# Designing a nanobody against the ADP-ribose pyrophosphatase YjhB

A tryptophan on a loop between two strands was the landmark of this site on YjhB, a NUDIX-family ADP-ribose pyrophosphatase from Bacillota. The binder was a 122-residue nanobody. All structures and outcomes here came from computation, and none was confirmed by experiment.

Target sequence: MVMGMMKWEESYLGRLRNAMGNQKIINVSVRGIIQDGENRVLLVRRRDNGKWVMPAGSLEINESVLDGLKREIKEETGIEVEEAELIAIYSDPKYSYVSWGFEYQMLALVFHVTKWSGILKEQTDETLDARFFDLEQLSLLNLPELYMETIEDLKKFKRSGKVILK

Starting nanobody: QVQLVESGGGLVQPGGSLRLSCAASGFTISSVRTTWVRQAPGKGPEWIADIHGNIADVRDDSTKGRFTISRDNAKNTLYLQMTSLKPEDTALYYCTADLTTLTRTYGYTDYRGPGTQVTVSS

The predicted pose of the binder on its target:
């Protein structure tokens, strides 16, 4: 059973981190690119660090990748994912990151959400704001290179139809 | 080695004031986004304020007008000035630093200190 506002300590990644101490661990995550009719990209602002991020979260035990995507996007935005396509898998060690001083290697399953419904919630238990941004607005946010790479990979996927493995 | 150490917390009466400090070492504090975050008992962490370059941003719901973030570059130290404190401000306060641009990682890279306790009680 997955609770809507699962605490870090109850989550799989949180339990794994607690068991592994300071060791680098792999985080299996899902990420959703959601666009409006003007091709603006949805970002959410996290309550815990105030950063703008794409809707994303870690996969939980007993959960498929698609169900995890639907859950994370619903929890963070209120949006119902109806259709999504896998466009990329990011797994190269260069996608490693540090969160709160702990090292993680990323294994990210990147989806383009092709159909969605519902009303965007600007605030949830996990998010303090949510907005669609055009490319100019995105550049002003000083986002990590990964986000611009992700947007470019969506363009490449639309041209080739081939999932990008990195 | 990156290190952040907070101080200045304590017990204060409602309506009181505190100034929190976060001493940074291993990086230049003015070169990165630095942030104050708090975590109240039984709740998740919540962002309060950040400063990046010369731009400060303070969360505008329950803390706007009462809290001010600042930085002393010579001391490599981040500050949070809190006034008109309320019981709901009771929390562990800690600072974070986003070193993403310094480390050239593809995702966010951030660090935090152990925090300093603020307790507002009559």
């Amino acid at each position: 059973m997955v609770m809507g506002m699962m605490k870090w300590e109850e989550s799989y990644l949180g339990r794994l981190r607690n068991a592994m101490g300071n060791q680098k661990i792999i985080n299996v995550s899902v990420r959703g690119i959601i666009q409006d009719g003007e091709n603006r990209v949805l970002l959410v602002r996290r309550r815990d660090n105030g950063k703008w991020v794409m809707p994303a979260g870690s996969l939980e035990i007993n959960e498929s990748v698609l169900d995890g995507l639907k859950r994370e996007i619903k929890e963070e935005t209120g949006i119902e994912v109806e259709e999504a396509e896998l466009i990329a898998i990011y797994s190269d060690p260069k996608y490693s990151y540090v969160s709160w001083g702990f090292e993680y290697q990323m294994l990210a399953l990147v989806f383009h959400v092709t159909k969605w419904s519902g009303i965007l919630k600007e605030q949830t238990d996990e998010t303090l704001d949510a907005r669609f941004f055009d490319l100019e607005q995105l550049s002003l946010l000083n986002l990590p290179e990964l986000y611009m790479e992700t947007i470019e990979d969506l363009k490449k996927f639309k041209r080739s139809g081939k999932v990008i493995l990195k | 080695q990156v290190q952040l150490v907070e101080s200045g917390g304590g017990l204060v009466q409602p309506g009181g004031s505190l100034r929190l400090s976060c001493a940074a070492s291993g990086f230049t504090i003015s070169s990165v986004r630095t942030t104050w975050v708090r975590q109240a008992p039984g709740k998740g962490p919540e962002w309060i304020a950040d400063i990046h370059g010369n731009i400060a941003d303070v969360r505008d719901d329950s803390t706007k007008g009462r809290f001010t973030i600042s930085r002393d570059n010579a001391k490599n130290t981040l500050y949070l000035q809190m006034t008109s404190l309320k019981p709901e401000d009771t929390a562990l306060y800690y600072c974070t630093a986003d070193l993403t641009t310094l480390t050239r990682t593809y995702g966010y890279t951030d660090y935090r200190g152990p925090g300093t306790q603020v307790t507002v009680s009559s």

Residues are numbered sequentially along each chain, without an antibody numbering scheme.

In the starting model, the binder's Tyr94, Thr96 and Arg112 gathered around that tryptophan, target Trp100. The binder's third variable loop, CDR3, ran along target residues Lys94 to Gly101 and offered Asp98 and Asp110 to target Lys51. Each candidate was built from and compared with the current lead, initially this design.

## Arg33Thr + Tyr106Glu + Tyr108Ile

The Arg33Thr + Tyr106Glu + Tyr108Ile candidate was predicted to bind the target worse. Binder Arg33 and Tyr108 had rested against target Lys51, and Tyr106 against target Lys94, Tyr95, Leu146 and Glu149. The candidate could not be placed reliably, so lost packing was only a possible explanation.

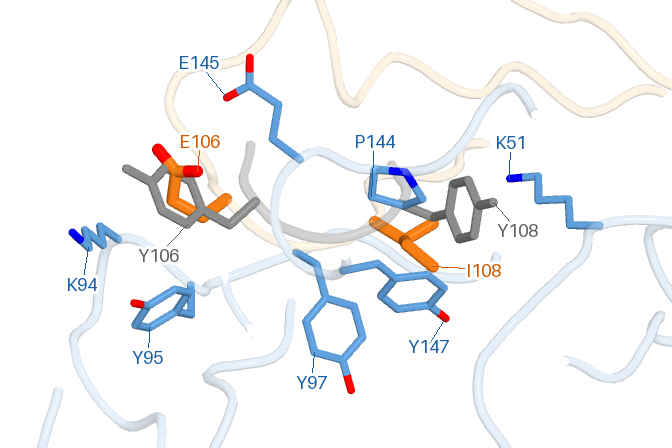
Tyr106Glu and Tyr108Ile, with old side chains gray and new ones orange, near target residues in blue, including Lys51, Tyr95 and Pro144. In every panel, a dashed line is a polar contact in that particular model; the text counts only contacts that most of the models share.

## Arg59Ser + Asp98Asn

On this prediction, Arg59Ser + Asp98Asn weakened binding. The changes removed a positive charge near target Arg47, but also an acid that had paired with target Lys51. Losing the salt bridge may have outweighed any relief from repulsion, though no dependable pose emerged.

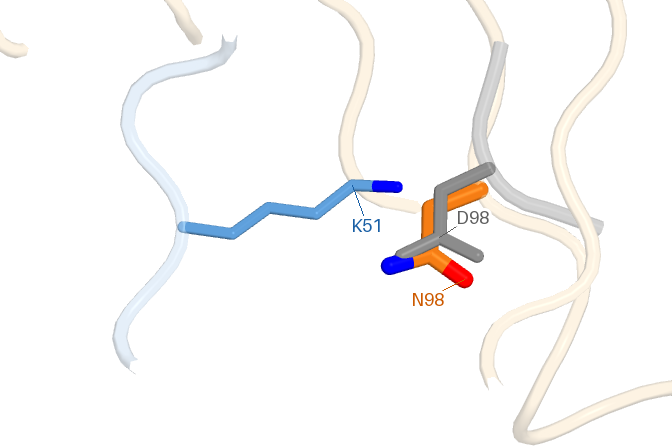
Asp98Asn beside target Lys51.

## Arg33Ser + Asp98Tyr + Tyr111Asn

With Arg33Ser + Asp98Tyr + Tyr111Asn installed, the nanobody was modelled as a far inferior binder. Two partners of target Lys51 were replaced, along with a ring that had lain against target Val98 and Gly101. The new arrangement was uncertain, and no single change could be blamed.

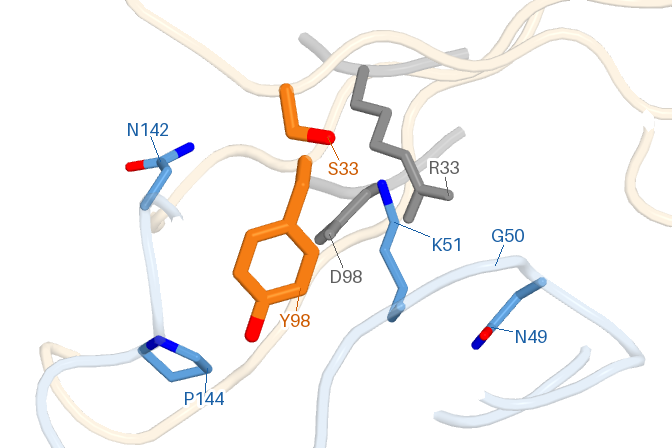
Asp98Tyr and Arg33Ser near target Asn49, Gly50 and Lys51.

## Thr96Pro + Thr105Glu + Tyr111Asn

Thr96Pro + Thr105Glu + Tyr111Asn gave a looser predicted binder than the current lead. Binder Thr96 had touched target Trp100, Thr105 had grazed target Ser96, and Tyr111 had covered target Val98. Proline lacks a backbone hydrogen-bond donor and might have distorted the base of CDR3, but the model was too uncertain to tell.

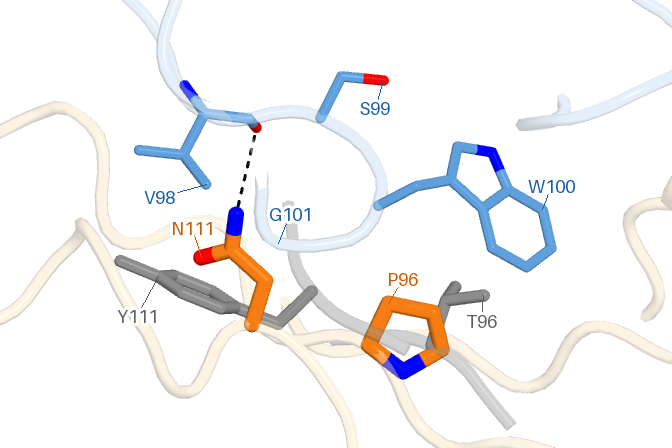
Tyr111Asn and Thr96Pro near target Val98, Trp100 and Gly101.

## Asp50Asn + Arg59Lys + Thr109Ile

The Asp50Asn + Arg59Lys + Thr109Ile candidate was expected to bind about as tightly as the current lead. Binder position 50 had no consistent contact either way, and Lys59 only brushed target Leu128, away from Arg47. Ile109 kept threonine's contact with target Val98 and added Tyr97, without evident benefit. The changes were not kept.

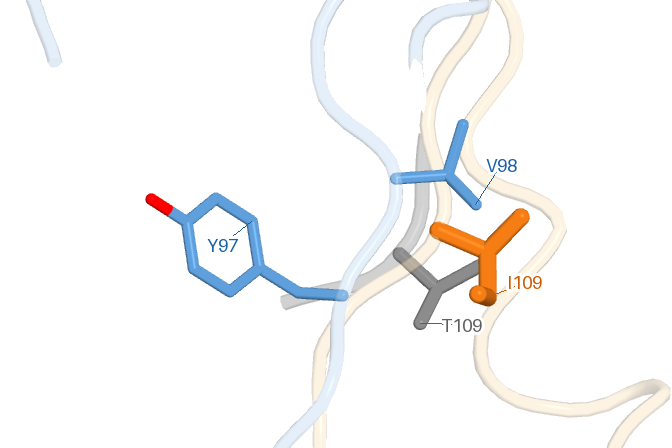
Thr109Ile beside target Tyr97 and Val98.

## Arg59Lys + Gly107Ser + Thr109Glu

With Arg59Lys + Gly107Ser + Thr109Glu, the nanobody ranked alongside the current lead in predicted binding. Where glycine had made little contact, Ser107 hydrogen-bonded to the backbone of target Tyr95 and leaned on Tyr97. Binder Lys59 stayed near target Arg47 and Glu109 stayed on target Val98, while Thr96 slipped off target Trp100. Gains and losses may have cancelled, and the starting design remained the lead.

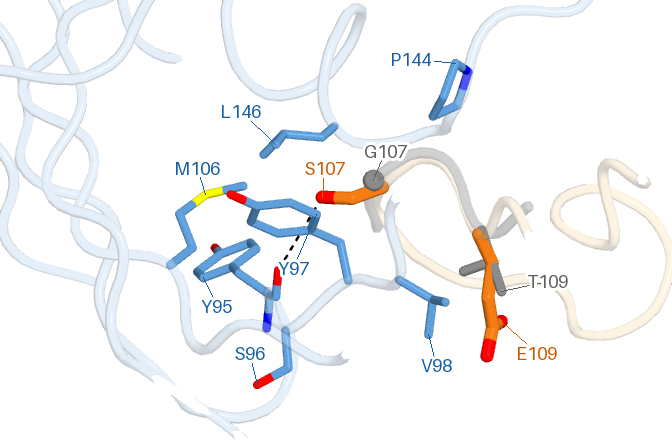
Gly107Ser and Thr109Glu near target Tyr95, Tyr97 and Val98.

## Thr35His + Asp110Tyr

The Thr35His + Asp110Tyr candidate was predicted to bind far worse. Binder Thr35 had scarcely reached target Asn49, whereas Asp110 had made a salt bridge to target Lys51 and backbone hydrogen bonds to target Val98, Trp100 and Gly101. A bulky ring might have disturbed that network, but there was no trustworthy pose to check.

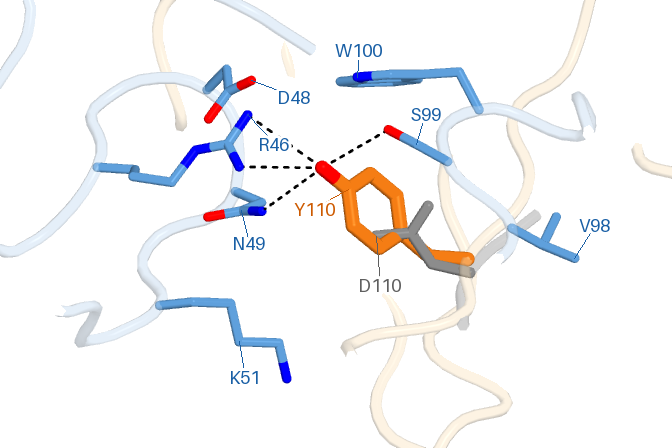
Asp110Tyr near target Asn49, Lys51 and Trp100.

## Asp110Glu

On this prediction, Asp110Glu strengthened binding, and the candidate became the current lead. Glu110 kept the backbone hydrogen bonds and, in this model, exchanged the salt bridge with target Lys51 for packing and a further hydrogen bond on target Trp100. Its extra methylene plausibly supplied the reach. Other contacts shifted too: binder Pro45 met Trp100 as Thr96 left it, and binder Tyr108 moved from target Lys51 and Pro144 to Tyr97 and Ser99.

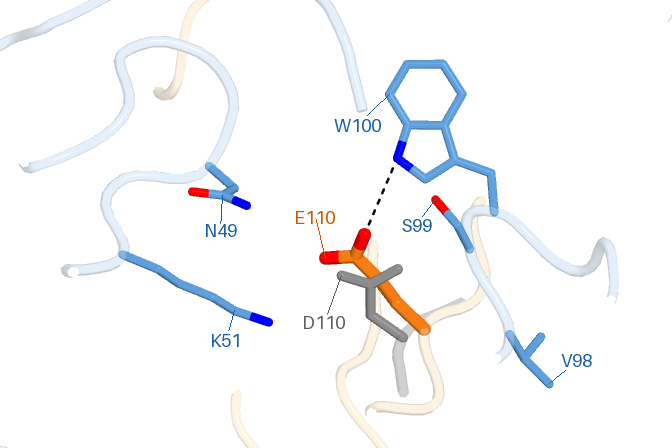
Asp110Glu near target Lys51, Val98 and Trp100.

## Tyr106Phe + Tyr111Asn

With Tyr106Phe + Tyr111Asn installed, the nanobody was computed to be an inferior binder. Phe106 stayed on target Lys94 and Tyr95, trading Leu146 and Glu149 for Glu145. Asn111 hardly reached target Val98 and Gly101, where tyrosine had packed, and binder Glu110 lost its side-chain hold on target Trp100. A poorer fit around that loop was a plausible cause.

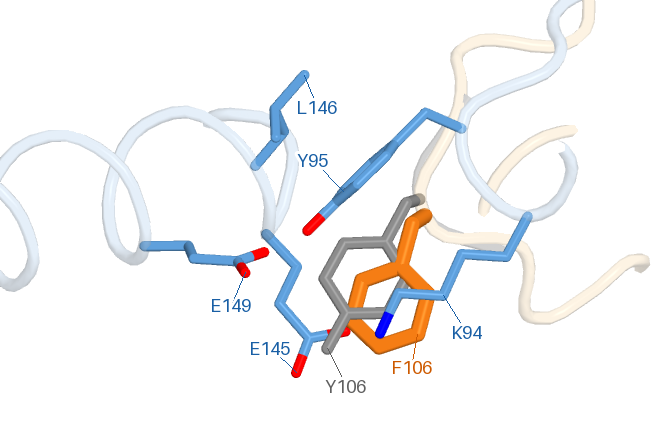
Tyr106Phe near target Lys94, Tyr95 and Glu145.

## Asp57Glu + Thr109Gln

Asp57Glu + Thr109Gln gave a tighter predicted binder, and both changes joined Glu110 in the current lead. Glu57 preserved the salt bridge to target Arg45, and Gln109 preserved packing on target Val98. Elsewhere, binder Val37 gained contact with target Trp100. With so little altered, the contacts did not clearly explain the improvement.

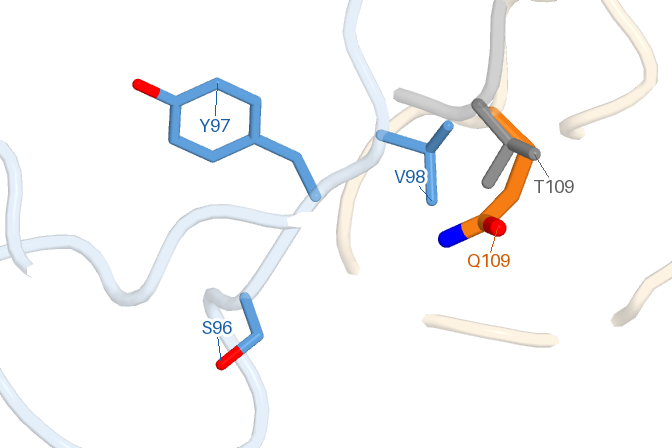
Thr109Gln beside target Ser96, Tyr97 and Val98.

## Arg59Gln + Gly107Tyr + Glu110Gly

The Arg59Gln + Gly107Tyr + Glu110Gly candidate was expected to bind more weakly than the current lead. Tyr107 found new packing on target Tyr95, Met106 and Leu146, while Gln59 largely withdrew from target Leu128. Gly110 kept the backbone hydrogen bonds but lost glutamate's side-chain contacts with target Trp100 and the Lys51 salt bridge, which the lead had regained. Those losses, perhaps with glycine's flexibility, may have outweighed the new packing.

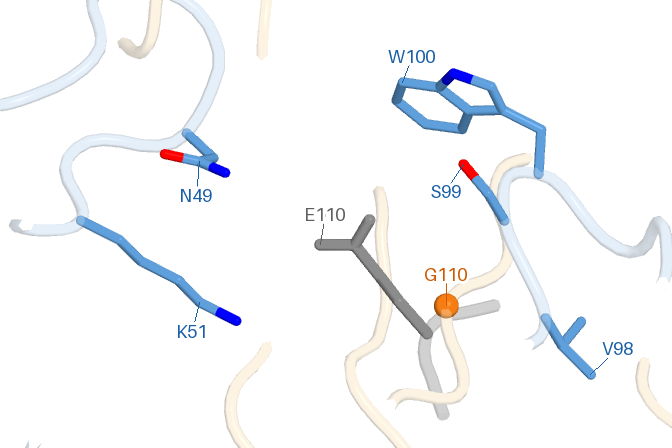
Glu110Gly near target Lys51, Val98 and Trp100.

## Gly107Leu + Tyr108Leu

With Gly107Leu + Tyr108Leu, predicted binding ranked far below that of the current lead. Leu107 reached much more surface than glycine had, including target Tyr95, Tyr97, Met106 and Leu146. Leu108 retained a backbone hydrogen bond to target Val98 but lost tyrosine's packing along Tyr97 to Ser99. The missing ring was the likelier culprit, although neither change was tested alone.

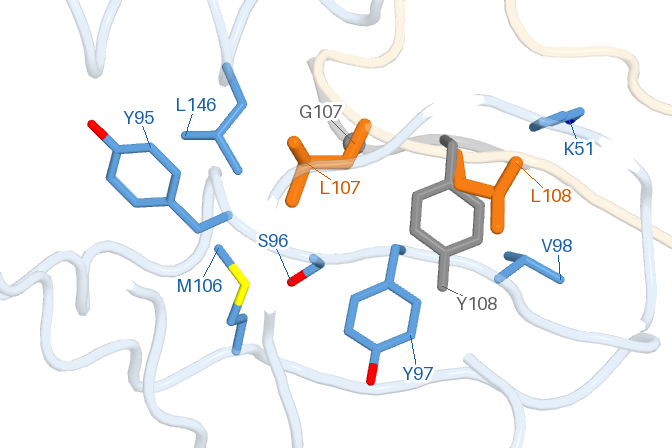
Gly107Leu and Tyr108Leu near target Tyr95, Tyr97, Val98 and Met106.

## Thr96Met + Gly107Val + Glu110Asp

The Thr96Met + Gly107Val + Glu110Asp candidate was predicted to bind better and became the current lead. Met96 settled against target Trp100, which threonine had only skimmed, and Val107 nestled among target Tyr95, Tyr97, Met106 and Leu146. Asp110 gave up the side-chain contacts with Trp100 but kept the salt bridge and backbone bonds. Because aspartate had earlier trailed glutamate, the added hydrophobic packing probably drove the gain, though its two sources could not be separated.

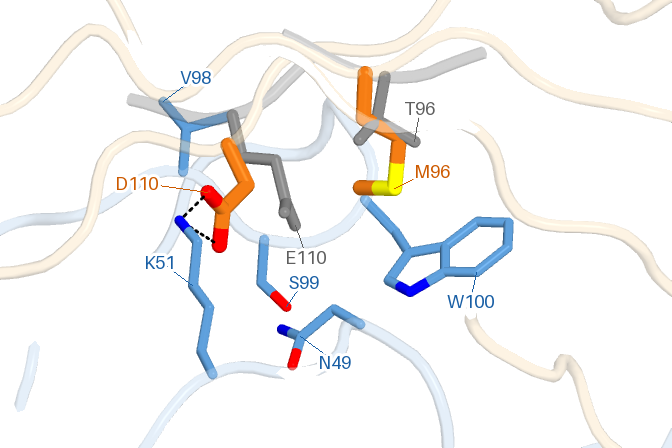
Glu110Asp and Thr96Met near target Lys51 and Trp100.

## Arg33Ile + Val107Gly + Tyr108Asp

On this prediction, Arg33Ile + Val107Gly + Tyr108Asp made binding weaker. Ile33 lost arginine's contacts with target Gly50 and Lys51, and Gly107 vacated the hydrophobic patch. Asp108 formed a salt bridge with target Lys51 but gave up tyrosine's packing on target Val53, Pro144 and Tyr147. The new charge pair apparently could not repay so much lost contact.

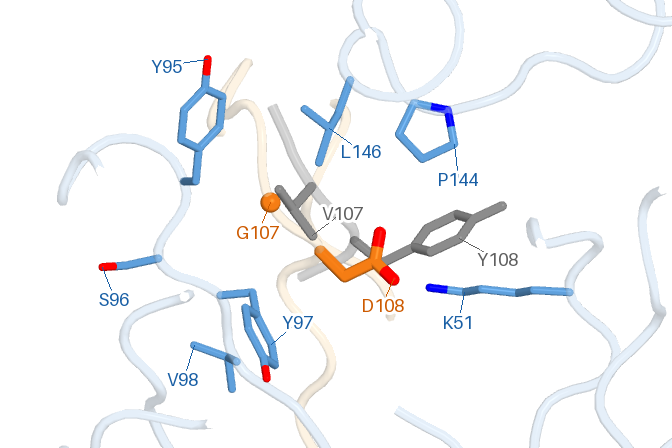
Tyr108Asp and Val107Gly near target Lys51, Tyr95 and Pro144.

## Val107Gly + Tyr108Pro + Gln109Glu

With Val107Gly + Tyr108Pro + Gln109Glu installed, the nanobody was modelled as an inferior binder. Gly107 again surrendered valine's packing. Pro108 met target Tyr97 and Val98 but lost tyrosine's contacts, including a hydrogen bond to the backbone of target Trp52. Glu109 lost glutamine's hydrogen bonds to the backbone of target Ser96 and Val98, probably because a carboxylate cannot donate them as an amide can.

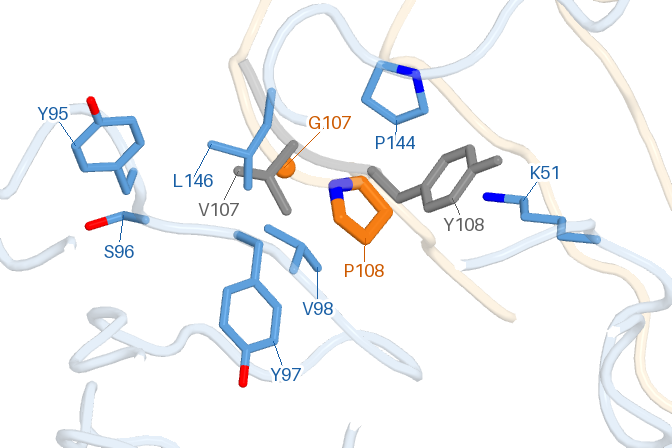
Tyr108Pro and Val107Gly near target Tyr95, Tyr97 and Val98.

## Thr100Leu

Thr100Leu left predicted binding neither appreciably tighter nor looser, and was not kept. Both threonine and leucine rested on target Pro144, so the larger side chain found no new partner. Binder Tyr108 lost contact with target Val53 and Tyr147 at no evident net cost.

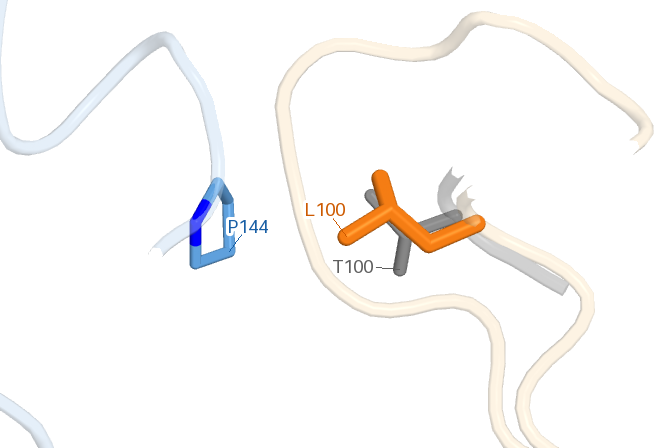
Thr100Leu beside target Pro144.

## Arg33Asn + Asp98Glu + Tyr106Thr

The Arg33Asn + Asp98Glu + Tyr106Thr candidate was expected to bind far more weakly than the current lead. Glu98 maintained the salt bridge to target Lys51, while Asn33 left target Gly50 and Lys51 for a hydrogen bond to Asn142. Thr106 made only glancing contact, losing tyrosine's packing and its backbone bond to target Leu146. Binder Val107 also came off target Met106 and Leu146, suggesting that this stretch of CDR3 had loosened.

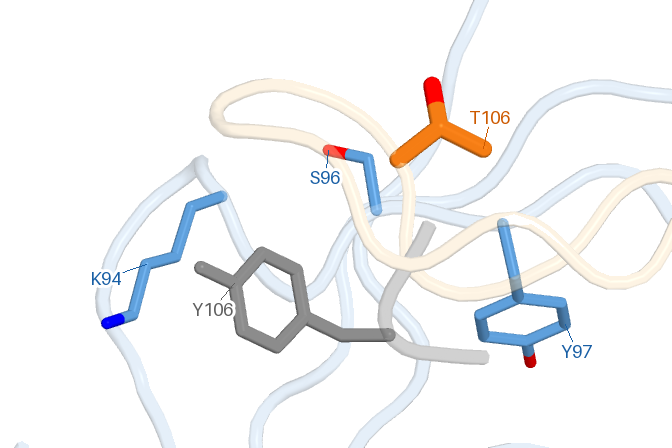
Tyr106Thr near target Lys94, Ser96 and Tyr97, with the old binder laid onto the new pose.

## Tyr106Leu

With Tyr106Leu, the nanobody ranked alongside the current lead in predicted binding, and the lead stayed unchanged. Leu106 reproduced tyrosine's packing on target Lys94, Tyr95 and Glu145 and its backbone bond to target Leu146. This single change suggested that a sizeable nonpolar side chain could serve here without an aromatic ring or hydroxyl.

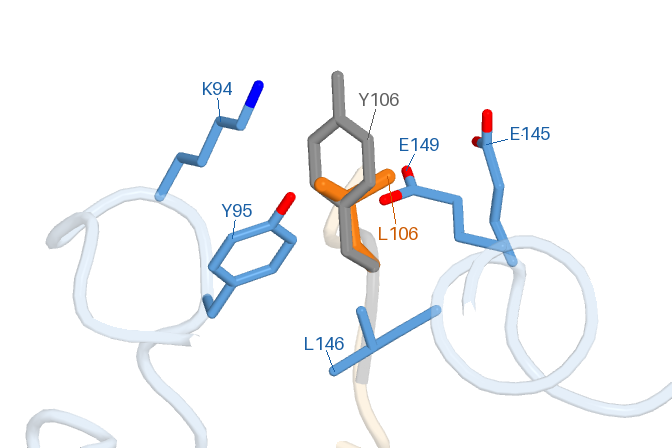
Tyr106Leu near target Lys94, Tyr95, Glu145 and Leu146.

## The resulting design

The best design overall came from the Thr96Met + Gly107Val + Glu110Asp candidate. It had a confidently modelled interface and was predicted to bind far better than the start. Its net changes were Asp57Glu + Thr96Met + Gly107Val + Thr109Gln, since position 110 had returned to aspartate.

Final nanobody: QVQLVESGGGLVQPGGSLRLSCAASGFTISSVRTTWVRQAPGKGPEWIADIHGNIAEVRDDSTKGRFTISRDNAKNTLYLQMTSLKPEDTALYYCMADLTTLTRTYVYQDYRGPGTQVTVSS

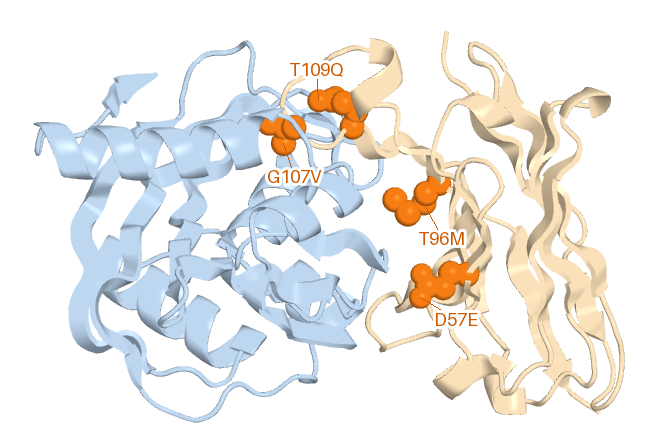
The final complex, with the target pale blue, the binder pale orange and side chains that differ from the start as orange spheres.

## What this target wanted from a binder

The predictions favored hydrophobic packing in two places. Target Trp100 was surrounded by binder Val37, Pro45, Tyr94, Met96 and Arg112, most of them framework residues. The target patch of Tyr95, Tyr97, Met106 and Leu146 accepted valine at binder position 107, although filling it with tyrosine or leucine did not rescue candidates that lost contacts nearby.

Along CDR3, the predictions favored tyrosine or leucine at 106 and tyrosine at 108 and 111. Position 109 was more tolerant, with glutamine able to hydrogen-bond to the target backbone. The favored designs also kept acids at binder positions 98 and 110 for target Lys51, and at 57 for target Arg45. At 110, glutamate won the only direct comparison, yet aspartate served in the best design.

The predictions disfavored candidates that removed the acid at 98 or 110, put threonine or glutamate at 106, or replaced binder Arg33, Tyr108 or Tyr111. Those changes always came with others, so each remained a suspect to avoid, with its individual cost unknown.